The target was 50S ribosomal protein L18 from Pentapetalae, a component of the large ribosomal subunit.

Target sequence, possibly a single domain: MMKSKYVLRVFLSAKHMTANVVEWNERRVVAEASTVEHAISNAFEWGRSCNEKAAESIGEVLAMRLKTEEPGARSGVHIDVENEIKKKGVECKEGIWAVINALRNRGVKVITDEDHNKGS

Starting minibinder, 84 residues: MEELFNEGFLAAQKAFNKTLDDLDKSDKESLTFNVPVTMPSGKTYTFSMELKKDKVESPEELKNTQENFLQGFDEFFDRIEALQ

Computed backbone of the complex, before any changes:
Amino acid sequence: MMKSKYVLRVFLSAKHMTANVVEWNERRVVAEASTVEHAISNAFEWGRSCNEKAAESIGEVLAMRLKTEEPGARSGVHIDVENEIKKKGVECKEGIWAVINALRNRGVKVITDEDHNKGS
Amino acid sequence: MEELFNEGFLAAQKAFNKTLDDLDKSDKESLTFNVPVTMPSGKTYTFSMELKKDKVESPEELKNTQENFLQGFDEFFDRIEALQ
Repeated sequence: MMKSKYVLRVFLSAKHMTANVVEWNERRVVAEASTVEHAISNAFEWGRSCNEKAAESIGEVLAMRLKTEEPGARSGVHIDVENEIKKKGVECKEGIWAVINALRNRGVKVITDEDHNKGS
Repeated sequence: MEELFNEGFLAAQKAFNKTLDDLDKSDKESLTFNVPVTMPSGKTYTFSMELKKDKVESPEELKNTQENFLQGFDEFFDRIEALQ
């Protein structure tokens, strides 16, 4: 039996912040949260280079949705932080880490490329 | 304009996710979704995207397709905003 693998992805622009978790084998989005949602939208400021407050709200909502929709994902969600930064630029780094930290603070184990390197 | 972007973006996300699910259950090679956005002027503009099975077959292809979708909607909204 193949083990489920979950991948966190973060999408940033001047107009939104969106994060989702995908189950790798079935290529299924199991949870998603975005600043375009009414409950989150007031935390996001258009054109701001760092939206840490919005990222915290994204992580909080995403963690709750994982608990409801896919509890198994809370035991391990992977993200390649270096790859995410490369595609979005260096100024996205704080936003990406803010989402990761918000998830970790809510009991979601997030496994990054830095964790792999550090643990070797 | 932020509220209009948020409403349009949310509708587009729902359409994308629904189309992805429909494509997985279909024998078709691709499906297209359309999202209308009506500006304060009263003019309606439509965001359209085709999802192809071979572009969502692997996790990496799905990631790229989703990035293209999100970037595409951002650019679409910028364009229609500039026409006002």

The site centred on target strands carrying R9, F11, H16, T18, R27 and E32. Loop residues V36 and W46 and a charged helical patch of E84, K87 and K88 bordered them, and the binder met this surface with two helices. All structures and outcomes here were predicted computationally, and none was tested experimentally. Each candidate was made from, and compared with, the best design so far, called the baseline.

## Candidate 1: K63->Y

K63, in binder helix 2, lay against target R9 and formed a salt bridge with E84, close to the like charge of K87. Predicted binding was far stronger with tyrosine, which entered the baseline. Y63 nestled among target R9, F11, E84 and K87 and hydrogen-bonded to E84, K88 and the V10 backbone. The ring probably filled this recess better while removing charge repulsion.

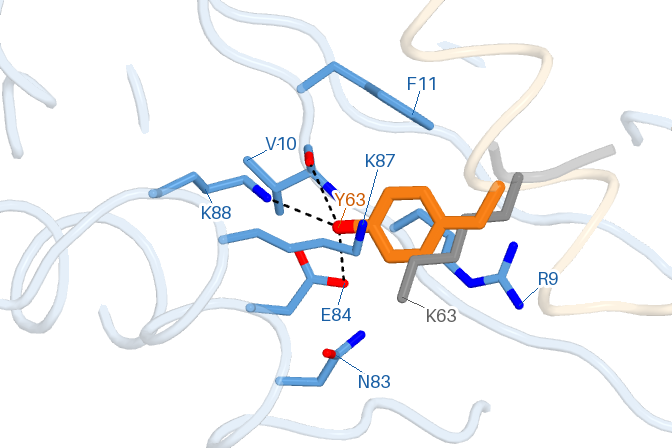
K63->Y near target R9, F11, E84 and K87, with the old side chain gray, the new one orange and target residues blue. These views use one predicted model apiece and draw its polar contacts as dashes; some don't hold up in repeat predictions, and the text doesn't count them.

## Candidate 2: F9->S and Q13->R

In binder helix 1, F9 rested on target H16 and V36, and Q13 hydrogen-bonded to E32. The pair left predicted binding about the same and was not kept. S9 touched only V36, while R13 made a salt bridge with E32 and hydrogen bonds to T18 and S34. Binder N17 lost its bond to E32. Gains and losses may have cancelled.

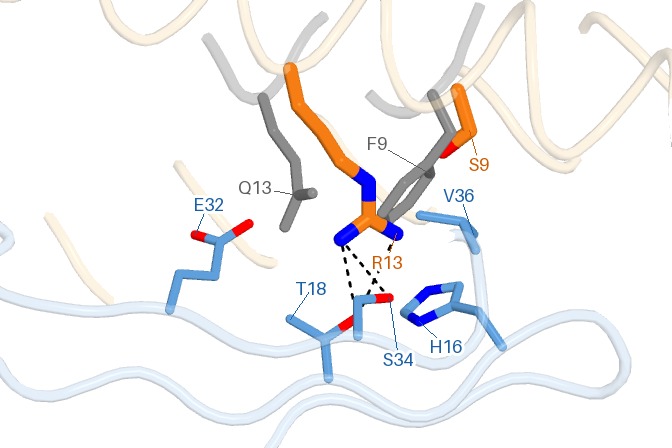
F9->S and Q13->R near target H16, T18, E32 and V36.

## Candidate 3: E57->P

Binder loop residue E57 only grazed target R27. Proline weakened predicted binding and was dropped. It sat against R27, but the salt bridges from binder D24 to R27 and binder E67 to K87 disappeared. Its rigid backbone may have shifted the loop and neighbouring helix.

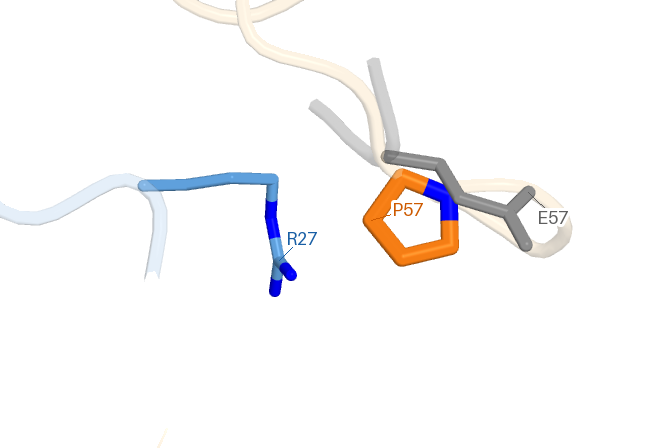
E57->P beside target R27.

## Candidate 4: D24->N

D24, in binder helix 1, formed a salt bridge with target R27. Predicted binding hardly moved, so the baseline stood. N24 leaned on R27 and hydrogen-bonded to its side chain and to the E26 and R27 backbone, apparently making up for the lost charge pair.

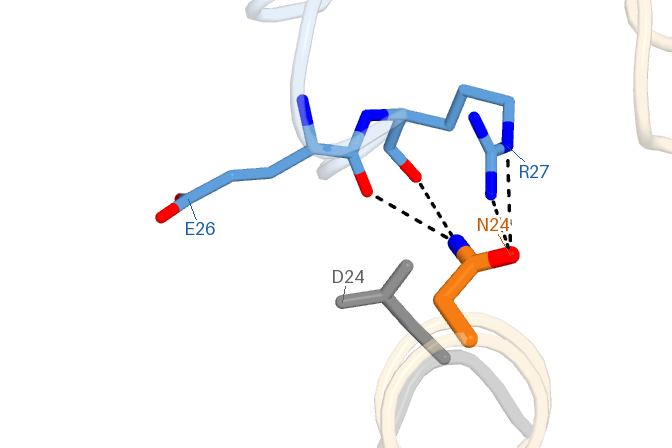
D24->N beside target E26 and R27.

## Candidate 5: Q13->K

Binder Q13 hydrogen-bonded to target E32. With lysine, predicted binding was weaker, and glutamine stayed. K13 made a salt bridge with E32, but binder N17, Y63 and Q66 lost hydrogen bonds to target E32, V10 and N20, respectively. The new charge pair seemingly did not repay that disruption.

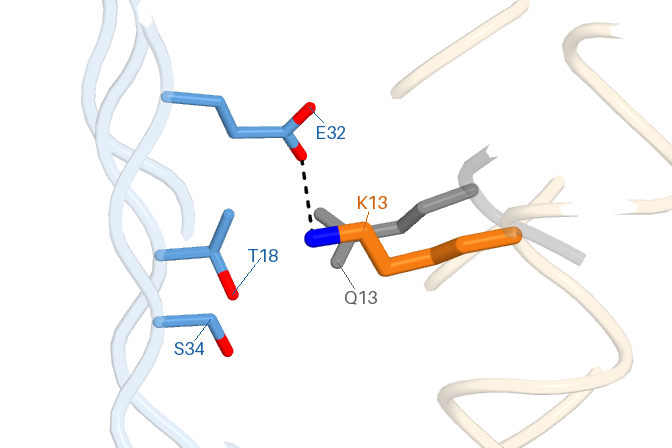
Q13->K near target T18, E32 and S34.

## Candidate 6: Y63->D

Binder Y63 occupied the space among target R9, F11, E84 and K87. Aspartate gave weaker predicted binding and was discarded. D63 formed salt bridges with R9 and K87, but lost F11 and sat near the like-charged E84. Both charges tried here trailed tyrosine, suggesting that this mixed patch suited a large, neutral side chain.

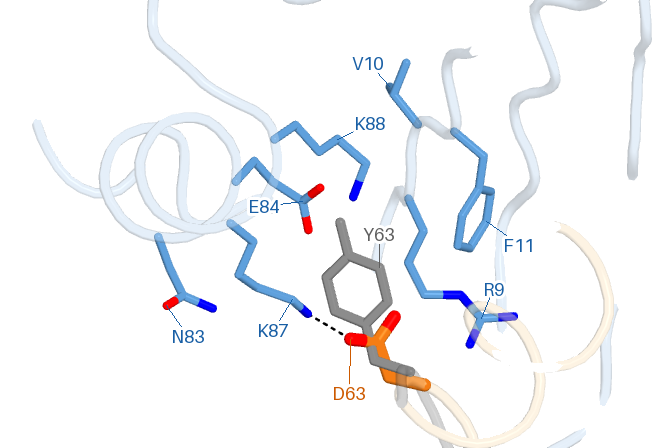
Y63->D among target R9, F11, E84 and K87.

## Candidate 7: F5->Y

In the baseline, F5 of binder helix 1 touched target K15 and V36. Predicted binding became stronger, and the mutation was carried forward. Y5 kept both contacts and also reached W46. A ring with a polar tip may have better suited this mix of charged and hydrophobic neighbours, although no hydrogen bond appeared for the hydroxyl.

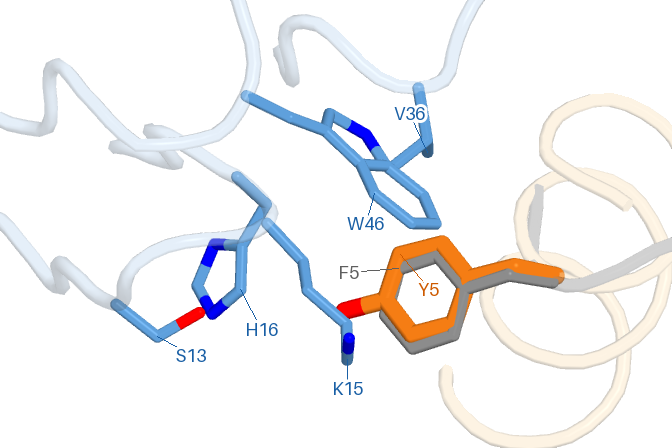
F5->Y near target K15, V36 and W46.

## Candidate 8: L10->G

L10, in binder helix 1, lay against target V36. Glycine made predicted binding far weaker and was rejected. G10 had no lasting target contact, binder Y5 lost V36 and W46, and binder E2 lost W46. Removing hydrophobic bulk and adding flexibility probably loosened this end of the helix.

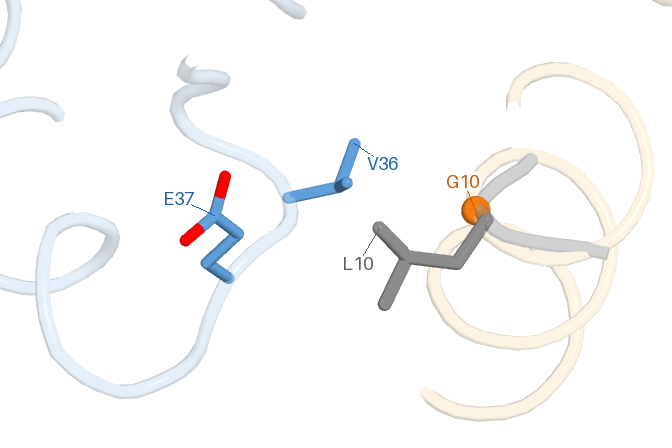
L10->G near target V36 and E37.

## Candidate 9: L62->I

L62, in binder helix 2, contacted target W24. Its isomer was predicted to bind more weakly, so leucine remained. I62 touched R27 instead, and binder N17 lost target V29. Branching next to the backbone may have steered the side chain away from the tryptophan.

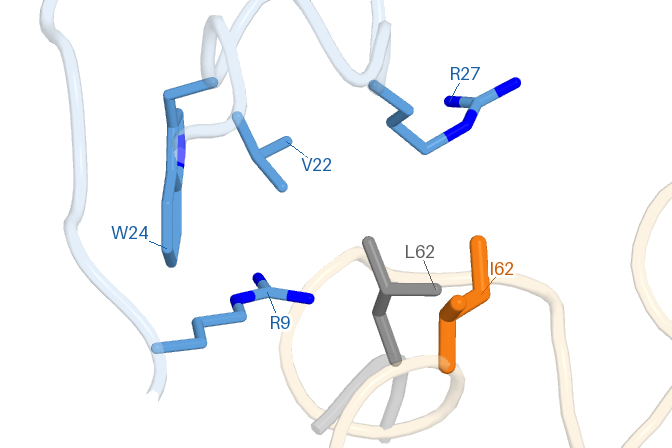
L62->I near target W24 and R27.

## Candidate 10: Q66->V

Q66, in binder helix 2, rested against target F11. Predicted binding was much weaker with valine, which was not kept. V66 still touched F11, but binder L62 lost W24, and binder P59 and Y63 lost hydrogen bonds to target R9 and V10. The short, branched residue probably disturbed how the helix sat.

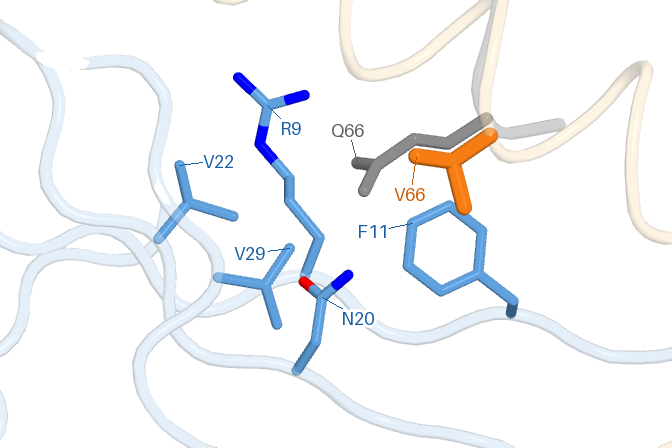
Q66->V near target R9, F11 and N20.

## Candidate 11: E60->D

E60, in binder helix 2, made only glancing contact with target R9 and K87. Shortening it had no clear effect on predicted binding, and the baseline held. D60 just brushed R9, consistent with a peripheral position.

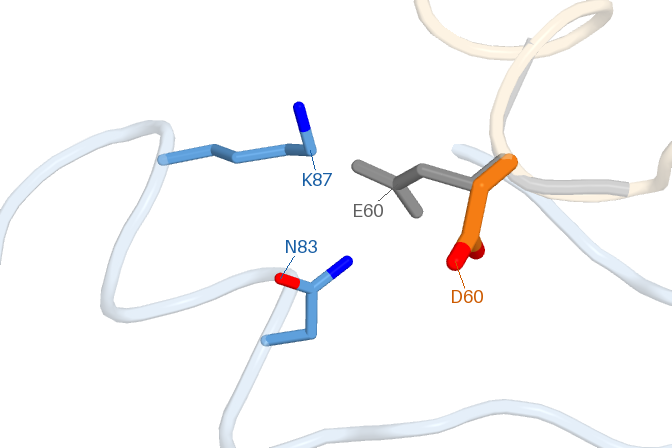
E60->D near target N83 and K87.

## Candidate 12: F9->M

Binder F9 lay across target H16 and V36. Methionine strengthened predicted binding and joined the baseline. M9 touched only V36, but binder L70 regained H16, and binder Q13 moved its hydrogen bond from E32 to T18. The flexible side chain may have let its neighbours settle while preserving hydrophobic contact.

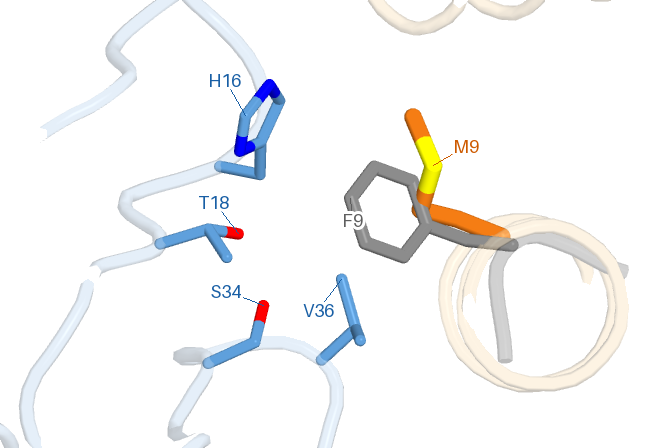
F9->M near target H16, T18 and V36.

## Candidate 13: Q13->Y and D24->R

Binder Q13 now hydrogen-bonded to target T18, and binder D24 paired with R27. Together the mutations weakened predicted binding, and neither was retained. Y13 kept the T18 bond and pressed against T18, E32 and V36. R24 bonded to the R27 backbone but brought two positive charges close. Repulsion was a plausible cause, though neither mutation was tested alone.

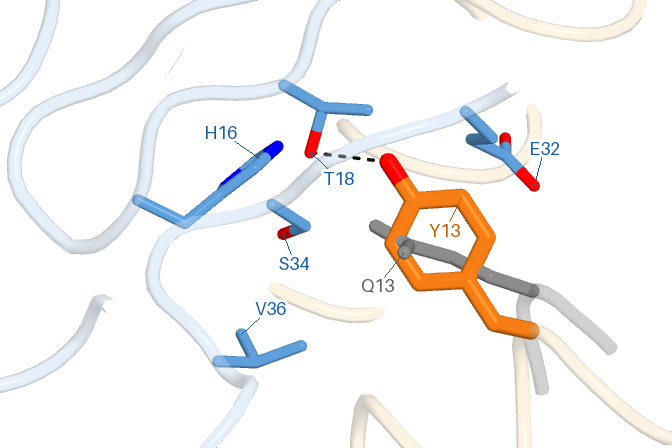
Q13->Y near target T18, E32 and V36.

## Candidate 14: D24->S and L70->H

Binder D24 held its salt bridge with target R27, while L70, in binder helix 2, touched F11 and H16. Predicted binding was stronger, and both mutations were carried forward. S24 hydrogen-bonded to the target E26 backbone, H70 kept leucine's partners, and the binder V56 backbone regained a bond to R27. A small polar residue at 24, a ring at 70, or both may have improved the fit.

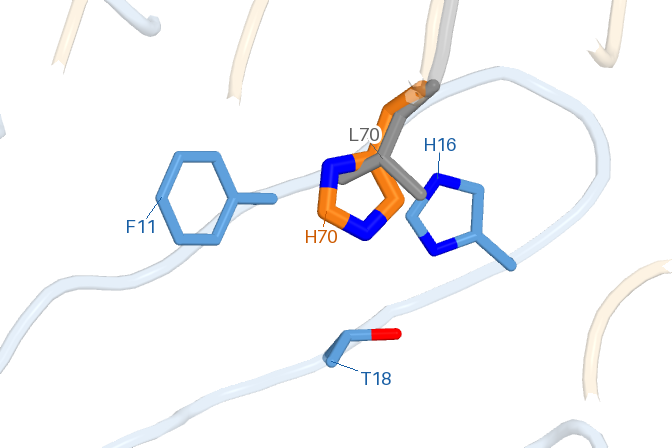
L70->H near target F11, H16 and T18.

## Candidate 15: H70->F

Binder H70 sat against target F11 and H16. Phenylalanine gave much the same predicted binding, so histidine stayed. F70 kept those partners and added T18, which suggested that either ring could serve and that histidine's polarity was not essential.

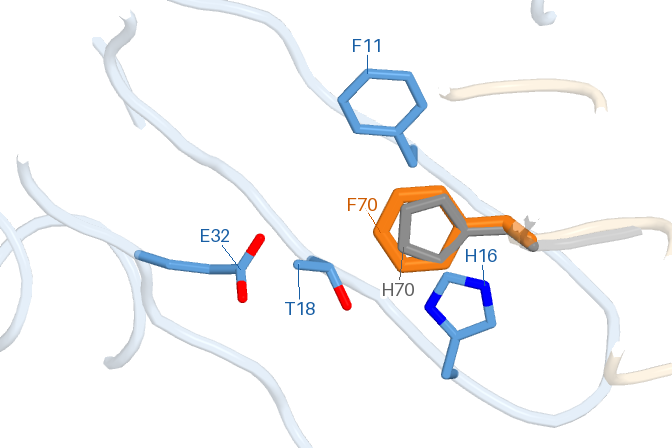
H70->F near target F11, H16 and T18.

## Candidate 16: N6->R

N6, in binder helix 1, touched target V36. Predicted binding was essentially unchanged, and the mutation was left out. R6 reached S41 as well as V36, but ordering a long, flexible side chain may have offset any gain.

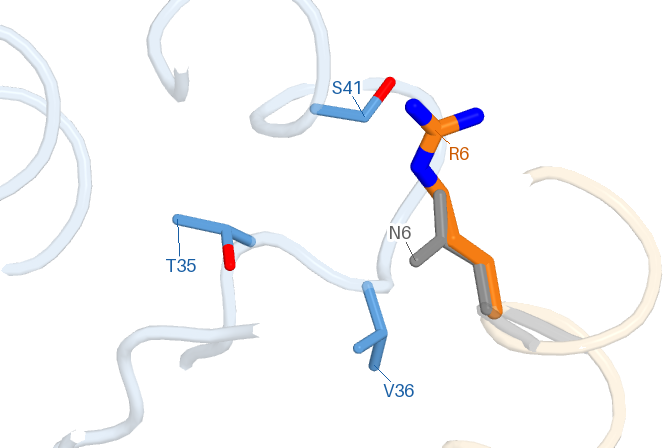
N6->R near target V36 and S41.

## Candidate 17: L20->V

L20, in binder helix 1, lay along target R27. Weaker predicted binding followed, and leucine was retained. V20 scarcely reached R27, binder V56 lost its backbone bond to that residue, and binder N17 lost V29. Valine was probably too short to support the arginine's hydrocarbon stem.

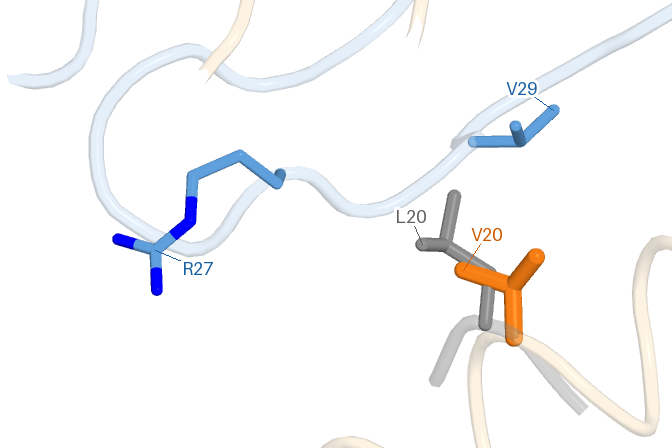
L20->V near target R27 and V29.

## The resulting design and the target's preferences

Candidate 14 was the best overall, with far stronger predicted binding than the start. It carried F5->Y, F9->M, D24->S, K63->Y and L70->H, and its interface was modelled with confidence.

Final sequence: MEELYNEGMLAAQKAFNKTLDDLSKSDKESLTFNVPVTMPSGKTYTFSMELKKDKVESPEELYNTQENFHQGFDEFFDRIEALQ

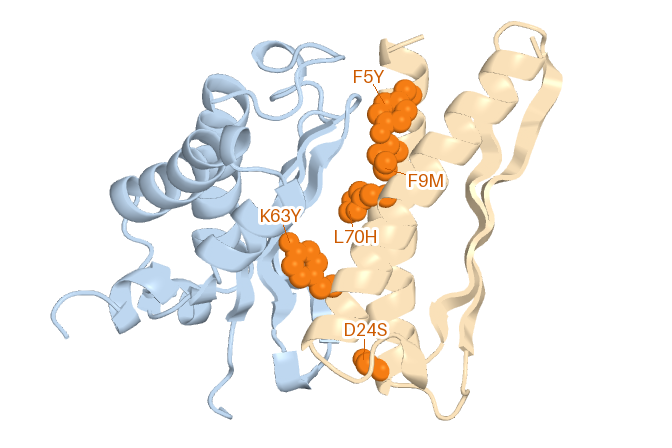
The final complex, with the target pale blue, the binder pale orange and side chains that differ from the start as orange spheres.

On binder helix 2, the predictions most clearly favored tyrosine at 63, between target F11 and the charged patch, and glutamine over valine at 66. They also preferred leucine at 62, against target W24, and accepted histidine or phenylalanine at 70, against F11 and H16.

On binder helix 1, they favored tyrosine at 5, methionine at 9 and leucine at 10, covering the target surface around V36 and W46. Glutamine at 13 suited target T18 and E32. Beside target R27, leucine served at 20 and a small polar residue at 24. The substitutions tried at binder positions 6 and 60 mattered little.

The predictions argued against a charge at binder position 63, glycine at 10, proline at 57, lysine at 13 and beta-branched residues at 20, 62 and 66. Tyrosine at 13 combined with arginine at 24 was also disfavored. New salt bridges did not by themselves strengthen predicted binding, and side chains that fitted without displacing their neighbours appeared to matter more.